The target is a sigma-E/Sigma-24/FecI family RNA polymerase sigma factor from Acetobacteraceae, or one domain of it: MRKEGVENTAGSDFEAVTAEIADDQVSPEENVASREAMKRIVDAIAAMPDLRQRQAIRMYHFEGLKLREIAVHLDLSLTRVHGLIEDGMAICDRVRKEGQ

The starting design is a 93-residue minibinder: MRRRLQRLARKVKRTSRRFLAVVRDPRIPFGEKRRRARRLLFQIIRGANQMMPTFRRMQASPEGATPGDARLVITAEILVYFFHPAFVQNFGN

A model of the two together, with the target as the first chain:
């Protein structure tokens, strides 16, 4: 079975889907800026070198697991899991600010 | 503006949970599962896209935007990052 990774979010499907969802309250310039901001976050998460950080972010945001459940799954302390998630949020925030 | 940002963020999160519930429900036939999941994915992305201009207007306002406001937008963008490939993985293009 062939698996295609998260990097496909930067492929043709992702940009085509985001282009189809134009908001009538958003100017063409604002639509372009929104896609660029979203791509920066996507790239920042994909570029995180720590696998456990990406896993923690996925479990927290995508799967909706609580911090304690993530700690059990990753065999990490609750404090370490919280740190991974907060560090991930800080990285995303920095990337957003730098891309202005 | 902050109340709208918060409502949009809650909607994106609820819609993401509904996506998972649909995908994980063995009672829903594959074709219907794909149709519902695709509609939910569009709503997640649309919600995240609506949050960005709202946040920018808050940044430009005299009161400004807070770190908490930024976290709502970042969270929604992270959700798009995960839910788009989840759709592709479960249903193909």
């Amino acid at each position: 079975m062939r698996k295609e990774g998260v990097e496909n979010t930067a492929g043709s499907d992702f940009e085509a889907v985001t282009a189809e969802i134009a908001d009538d309250q958003v100017s063409p310039e604002e639509n372009v800026a929104s896609r660029e901001a979203m791509k920066r976050i996507v790239d920042a998460i994909a570029a995180m070198p720590d696998l456990r950080q990406r896993q923690a972010i996925r479990m927290y945001h995508f799967e909706g697991l609580k911090l304690r459940e993530i700690a059990v799954h990753l065999d990490l302390s609750l404090t370490r899991v919280h740190g991974l998630i907060e560090d991930g949020m800080a990285i995303c925030d920095r990337v957003r600010k730098e891309g202005q | 503006m902050r109340r709208r940002l918060q409502r949009l963020a809650r909607k994106v999160k609820r819609t993401s949970r509904r996506f998972l519930a649909v995908v994980r429900d063995p009672r829903i036939p594959f074709g219907e599962k794909r149709r519902r999941a695709r509609r939910l994915l569009f709503q997640i992305i649309r919600g995240a896209n609506q949050m960005m201009p709202t946040f920018r207007r808050m940044q430009a306002s005299p009161e400004g935007a807070t770190p908490g406001d930024a976290r709502l937008v970042i969270t929604a963008e992270i959700l798009v990052y995960f839910f788009h490939p989840a759709f592709v993985q479960n249903f193909g293009n």

The site is largely helical. At the start, binder helix 3 lies across target F14, M38, V42, I45, H61, F62 and M89, with target E86, D93 and R96 adding charge. Binder helix 1 reaches target F62 and E63, and helix 2 meets target I21 and S34. All structures and binding effects here are computed, not measured.

Each candidate is compared with the working design, the best one so far. Target residues are identified as such, and all others belong to the binder.

## Candidate 1: I74T and H84Y

Would you keep the I74T, H84Y variant or drop it?

Result: Drop it; predicted binding suffers. I74 originally nestles among target M89, C92, D93 and R96, while H84 rests on target D13 and F14. The variant cannot be placed reliably, so its contacts are unknown. Smaller, more polar threonine may fill isoleucine's place poorly, but this pair alone cannot assign blame.

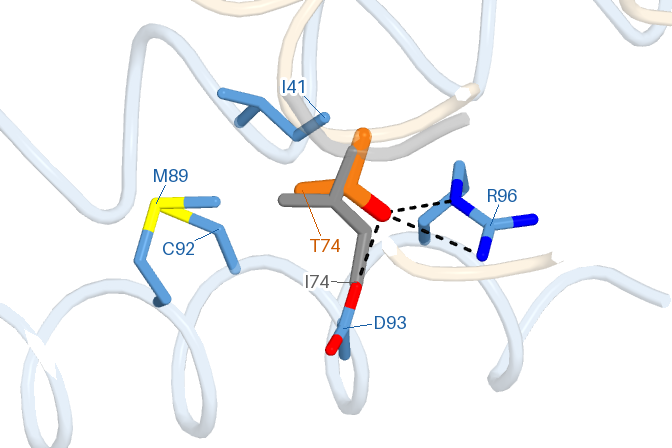
I74T beside target I41, M89, C92, D93 and R96, with the old side chain gray, the new one orange and target residues blue. Dashes in these pictures mark polar contacts in a single prediction; the text counts only contacts that most of the models share.

## Candidate 2: T75S and F83A

True or false: T75S with F83A would cost the binder some of its binding.

Result: False; it makes a large predicted gain and becomes the working design. In helix 3, T75 lay against target H61, whereas S75 only grazes target H61 and M89. A83 still meets target F62, which F19 now reaches too. R24 gains a salt bridge to target E63 and P53 meets target E30, although I74 leaves target R96 and L79 leaves target H61. Smaller side chains may let helix 1 settle closer, but neither mutation can take sole credit.

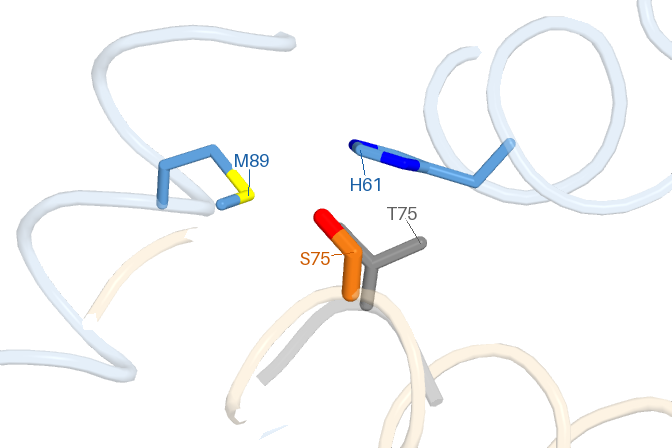
T75S with target H61 and M89.

## Candidate 3: F19I and L79A

How would F19I and L79A change the interaction with the target?

Result: They are predicted to weaken it and are set aside. F19 in helix 1 and L79 in helix 3 both press on target F62. I19 has no lasting target contact, and A79 merely brushes target H61 and F62. Thinner hydrophobic cover around that phenylalanine probably outweighs the contacts gained elsewhere.

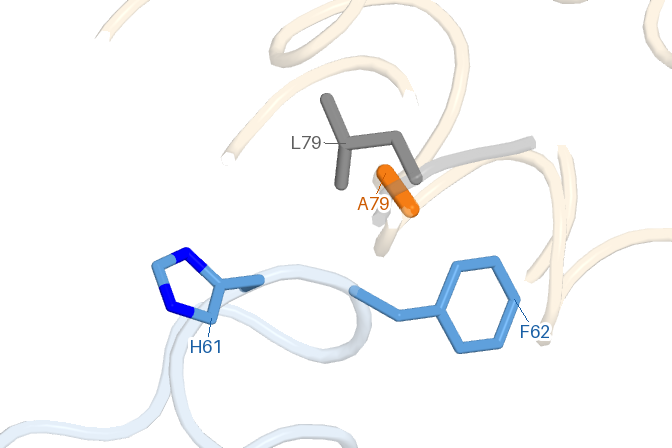
L79A near target H61 and F62.

## Candidate 4: F19Y and A70D

Is the F19Y, A70D variant a poorer binder than the working design?

Result: Yes, it is predicted to be far poorer. Y19 preserves the contact with target F62. In helix 3, A70 scarcely reached target D93 and R96, and D70 now puts a negative charge near that same aspartate. Repulsion is a plausible cause, though a cost from tyrosine's hydroxyl cannot be excluded.

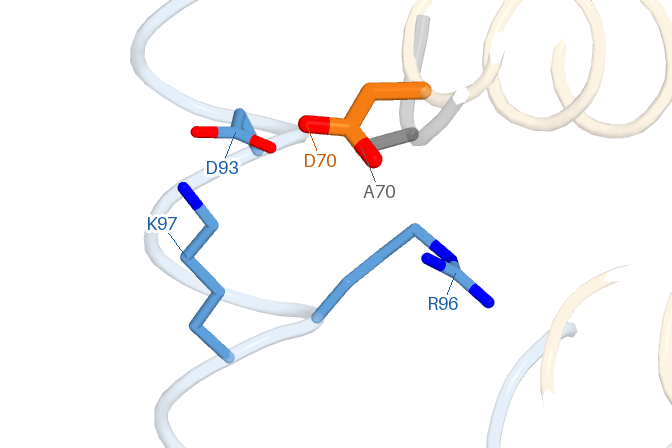
A70D beside target D93, R96 and K97.

## Candidate 5: F82V and A83V

Do F82V and A83V compromise binding relative to the working design?

Result: Yes, modelled binding falls sharply. F82 spans target I57, R58 and F62, while V82 reaches only the last two. V83 touches target F62, as alanine did. Losing the ring's reach may be costly, and two adjacent beta-branched valines may also suit helix 3 poorly.

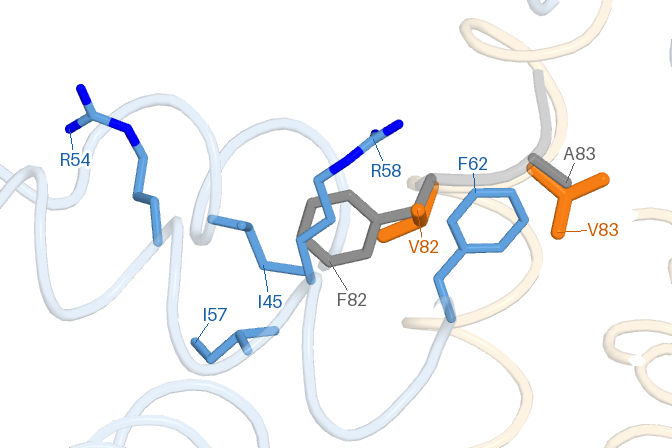
F82V and A83V with target I45, R54, I57, R58 and F62.

## Candidate 6: R34E and F55D

Would you keep or drop a variant carrying R34E and F55D?

Result: Drop it; computed binding suffers badly. In helix 2, R34 has no stable target partner, while F55 leans on target R96. No trustworthy arrangement emerges for the variant. Aspartate might seem a natural partner for arginine, but it sacrifices a broad aromatic face, and either new acid could disturb the binder itself.

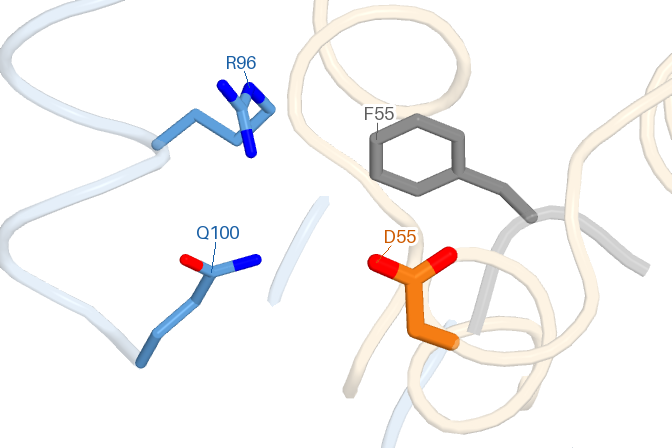
F55D, overlaid on the earlier design's pose, with target R96 and Q100.

## Candidate 7: H84Y

True or false: H84Y alone would cost the binder some binding.

Result: False; predicted binding is retained, though with no gain H84 stays. Histidine touches and hydrogen-bonds to target D13. Tyrosine exchanges that bond for wider packing across target D13, F14 and V17, apparently an even trade. This points toward I74T as the problem in candidate 1, although the background differs.

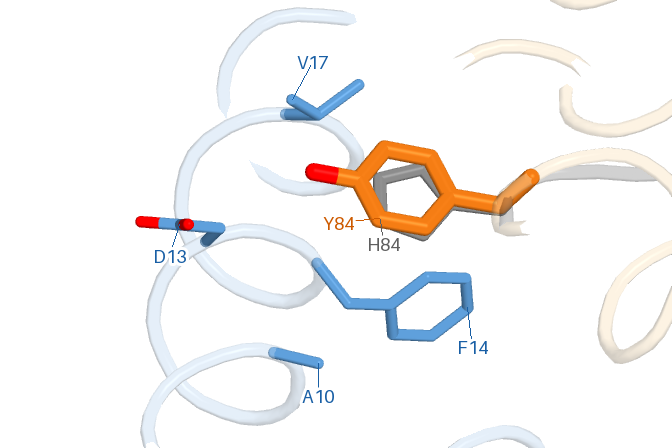
H84Y among target A10, D13, F14 and V17.

## Candidate 8: R46E and V80W

How would R46E and V80W alter the interaction?

Result: They are expected to weaken it greatly. R46 in helix 2 lay against target D23, while E46 only skims target I21, and nearby Q50 loses its hydrogen bond to target D23. V80 in helix 3 touched target F14 and M38, but W80 keeps only the methionine. An acid near an acidic loop and an oversized ring could each contribute.

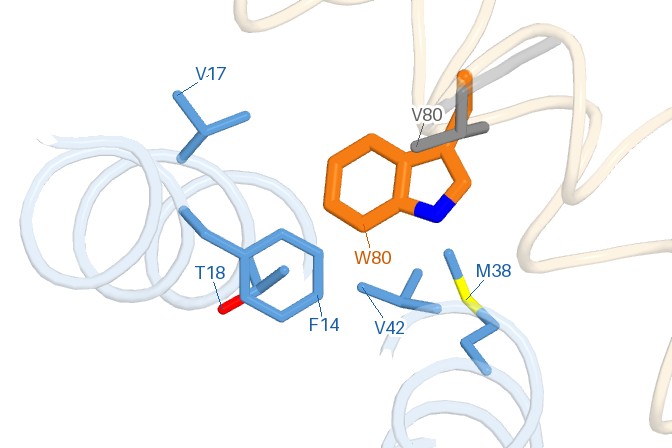
V80W with target F14, V17, T18, M38 and V42.

## Candidate 9: R24F and P53R

Is the R24F, P53R variant a poorer binder than the working design?

Result: No, it is predicted to be equivalent, and neither mutation is adopted. F24 gives up the salt bridge to target E63. In helix 2, R53 keeps proline's contacts with target V26 and E30, reaches target D23 and hydrogen-bonds to target N31, while Q50 lets go of target D23. Gains and losses may cancel.

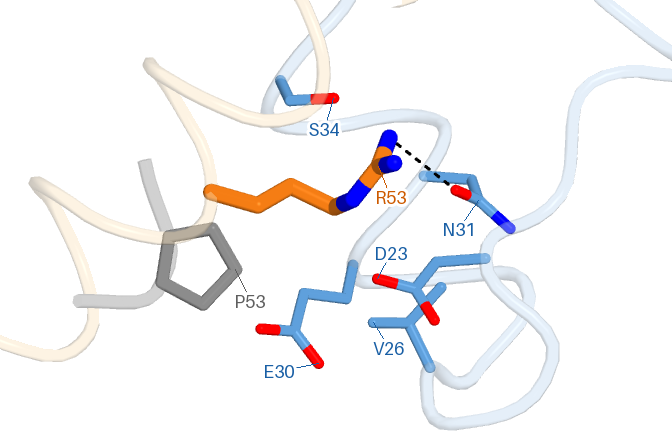
P53R near target D23, V26, E30, N31 and S34.

## Candidate 10: A70Q

Does A70Q compromise binding?

Result: Yes, predicted binding is weaker. Where alanine hardly made contact, glutamine hydrogen-bonds to the side chain and backbone of target D93 and lies against target R96 and K97. These additions do not explain the decline. Its source may be helix 2, where Q50, P53 and F55 lose their packing against target D23, V26 and R96, respectively.

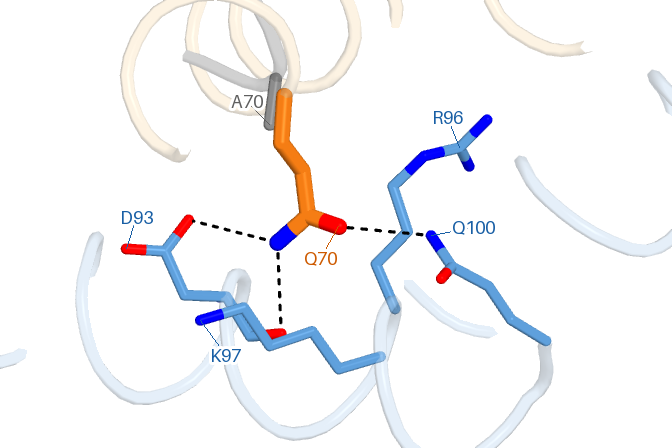
A70Q beside target D93, R96, K97 and Q100.

## Candidate 11: L79I and H84L

Would you keep the L79I, H84L variant or drop it?

Result: Either way; modelled binding hardly shifts, so the working design stands. I79 retains leucine's contact with target F62 and adds target H61. L84 trades the hydrogen bond to target D13 for packing against target F14. Both positions seem to accept these hydrophobic substitutes, at least together.

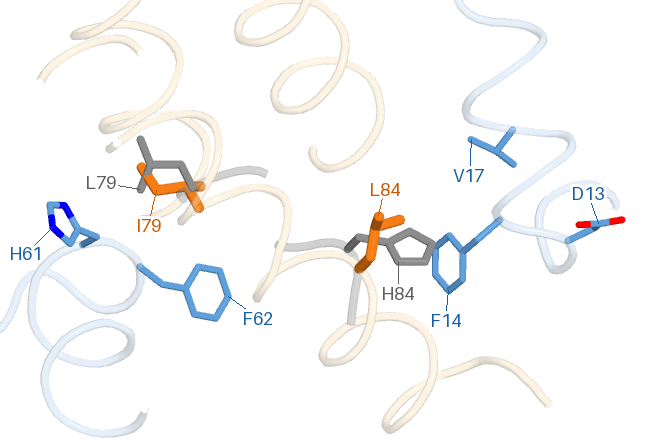
H84L and L79I with target D13, F14, V17, H61 and F62.

## Candidate 12: R56P and R71K

True or false: R56P with R71K would cost the binder some binding.

Result: True, and the predicted loss is large. R56 in helix 2 rested on target A33, while R71 in helix 3 formed a salt bridge to target E86 and touched target M89. The variant's placement is too uncertain to reveal a cause. Proline can strain a helix and lysine has less reach than arginine, but neither effect is established here.

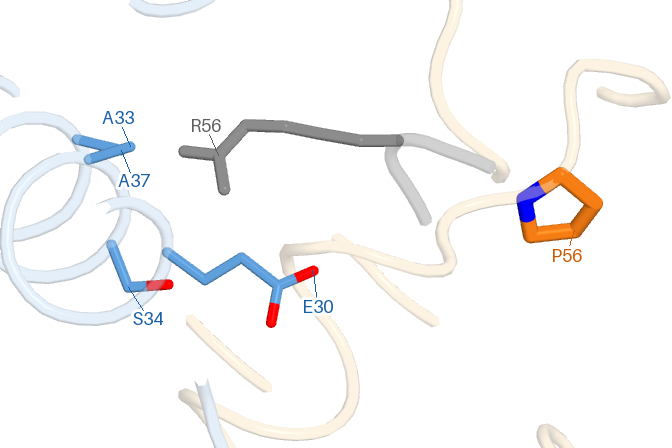
R56P, superimposed on the earlier design's pose, with target E30, A33, S34 and A37.

## Candidate 13: I78H and Y81L

What would I78H and Y81L do to the interaction?

Result: They would weaken it severely, according to the prediction. In mid-helix 3, I78 contacts target I45, I57 and H61, and H78 swaps the first of these for target C92. Y81 covers target V42, I45 and A46, while L81 misses the alanine. R24 also loses its salt bridge to target E63. This mostly nonpolar patch probably disfavors a polar histidine, reduced coverage, or both.

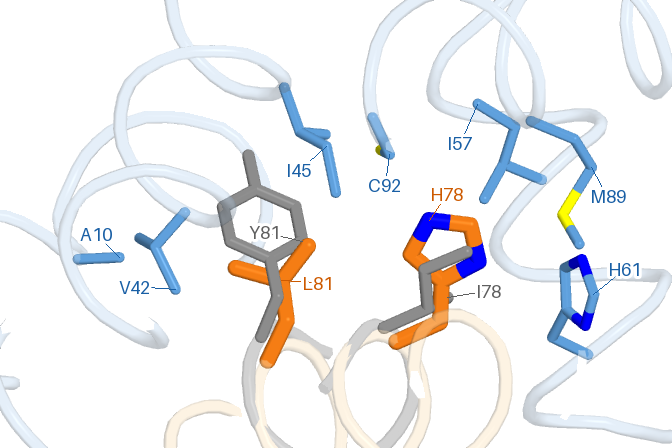
I78H and Y81L among target V42, I45, I57, H61 and C92.

## Candidate 14: P53V

Is the P53V variant a poorer binder than the working design?

Result: No, it is a better predicted binder and becomes the working design. Proline touched target V26 and E30, and valine keeps only the former. Nearby, however, N49 gains a hydrogen bond to target S34, and M52 reaches target M38 as V80 leaves it. Replacing proline restores a backbone hydrogen-bond donor, which may help helix 2 seat itself. In candidate 9, R24F could have masked a similar benefit.

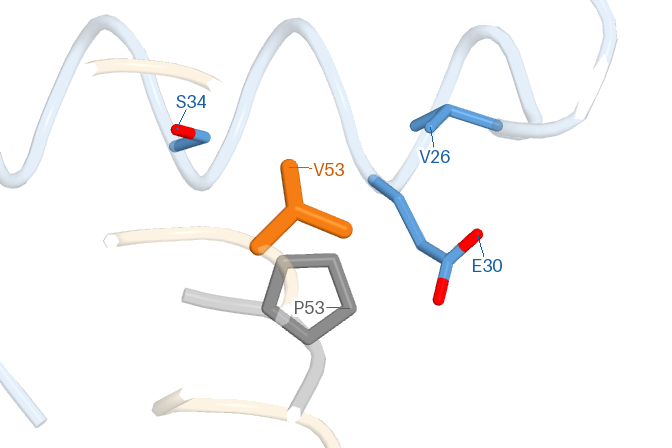
P53V with target V26, E30 and S34.

## Candidate 15: E77V and P85E

Do E77V and P85E compromise binding?

Result: No, they improve computed binding, and both join the working design. V77 contacts target M38 and I41 just as glutamate did, plausibly without the cost of holding a charge against nonpolar groups. P85 had no persistent target contact, and E85 only just reaches target R58. Removing proline from helix 3 or adding an acid near that arginine may also help, but the effects cannot be separated.

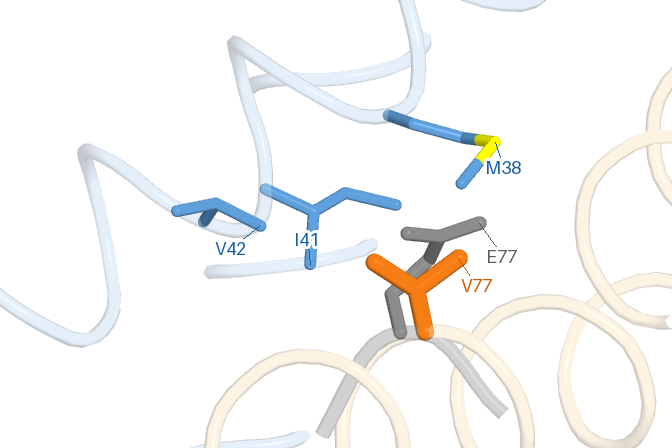
E77V beside target M38, I41 and V42.

## Candidate 16: N49S and A70I

Would you keep or drop the combination of N49S and A70I?

Result: Either way; predicted binding stays level, and the pair is not carried forward. N49 hydrogen-bonds to target N31 and S34 and touches target M38, whereas shorter S49 only grazes the last two. I70 adds packing against target D93 and R96, and E85 gains a salt bridge to target R54. These additions may offset the lost bonds.

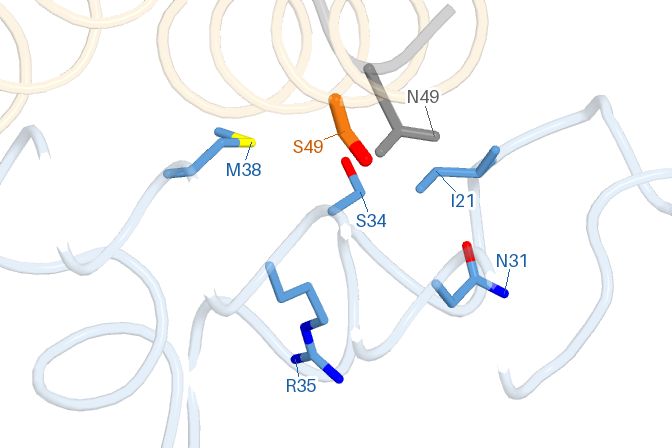
N49S near target I21, N31, S34, R35 and M38.

## Candidate 17: R71F and N93Y

True or false: R71F with N93Y would cost the binder some binding.

Result: False; modelled binding is retained, and the working design is unchanged. F71 forfeits the salt bridge to target E86 but keeps target M89 and adds target H61. At the binder's tail, Y93 loses asparagine's hydrogen bond to target D13 and finds no regular partner. Neither polar contact appears essential, perhaps because the aromatic packing compensates.

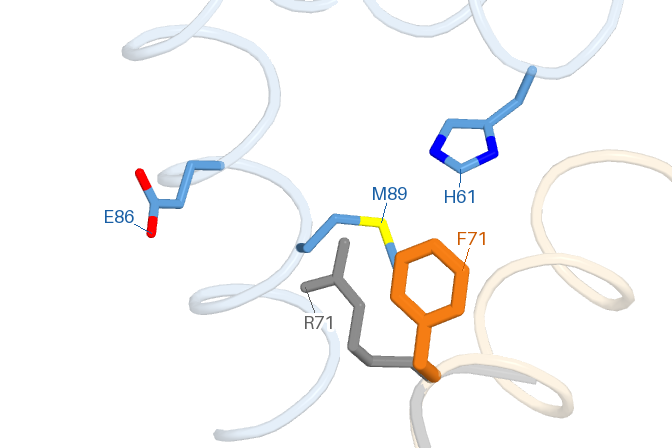
R71F with target H61, E86 and M89.

## Candidate 18: M52L and R56P

How would M52L and R56P change the interaction?

Result: They likely wouldn't change its predicted strength, and neither is adopted. L52 keeps target S34 and M38 but loses target A37. R56 by now only brushes target A33 and Q100, and P56 makes no consistent contact. The binder shifts, and N49 loses several interactions. Proline is thus tolerated at 56 in this setting, so the loss in candidate 12 may depend on the background or on R71K.

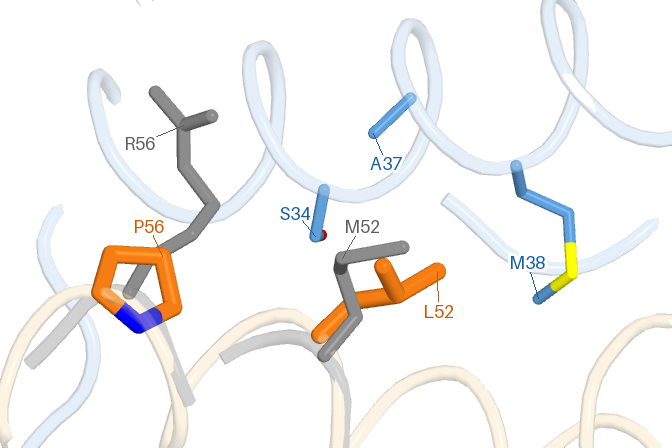
M52L and R56P, with the old binder overlaid on the new pose, beside target S34, A37 and M38.

## The design and its site

The best design overall is candidate 15. It carries T75S, F83A, P53V, E77V and P85E, and is predicted to bind far better than the start, with a confidently modelled interface.

Its sequence is: MRRRLQRLARKVKRTSRRFLAVVRDPRIPFGEKRRRARRLLFQIIRGANQMMVTFRRMQASPEGATPGDARLVISAVILVYFAHEAFVQNFGN

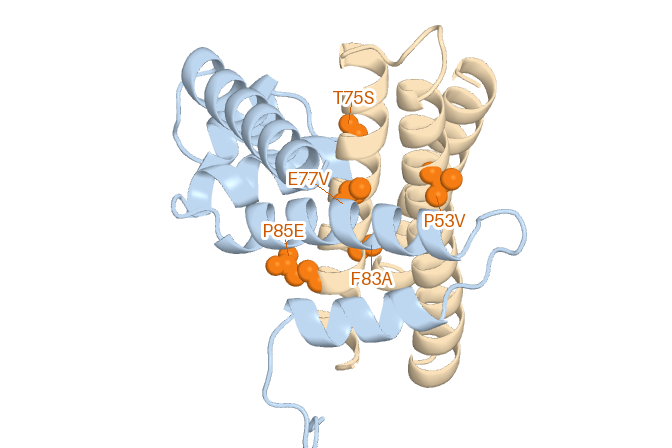
The whole final complex, with the target pale blue, the binder pale orange and side chains that differ from the start as orange spheres.

What does this target want from a binder? The predictions favor a hydrophobic face on helix 3: I74 against target M89 and C92, V77 against target M38 and I41, compact V80 at target F14, and I78 with aromatic Y81 and F82 around target I45. They also favor enclosing target F62 with F19, L20 and L79, while keeping positions 75 and 83 small. Many of these preferences rest on paired mutations.

On helix 2, the favored arrangement has valine in place of proline at 53, an aromatic F55 against target R96, and polar N49 and Q50 bonding to target N31, S34 and D23. Positions 71, 84 and 93 allow some variety, and individual polar contacts appear exchangeable for packing.

The predictions argue against acids at 46, 55 or 70, glutamine at 70, polar residues at 74 or 78, a bulky ring at 80, and smaller side chains at 19, 79, 81 or 82. They favor side chains that suit their local surface without costing contacts elsewhere.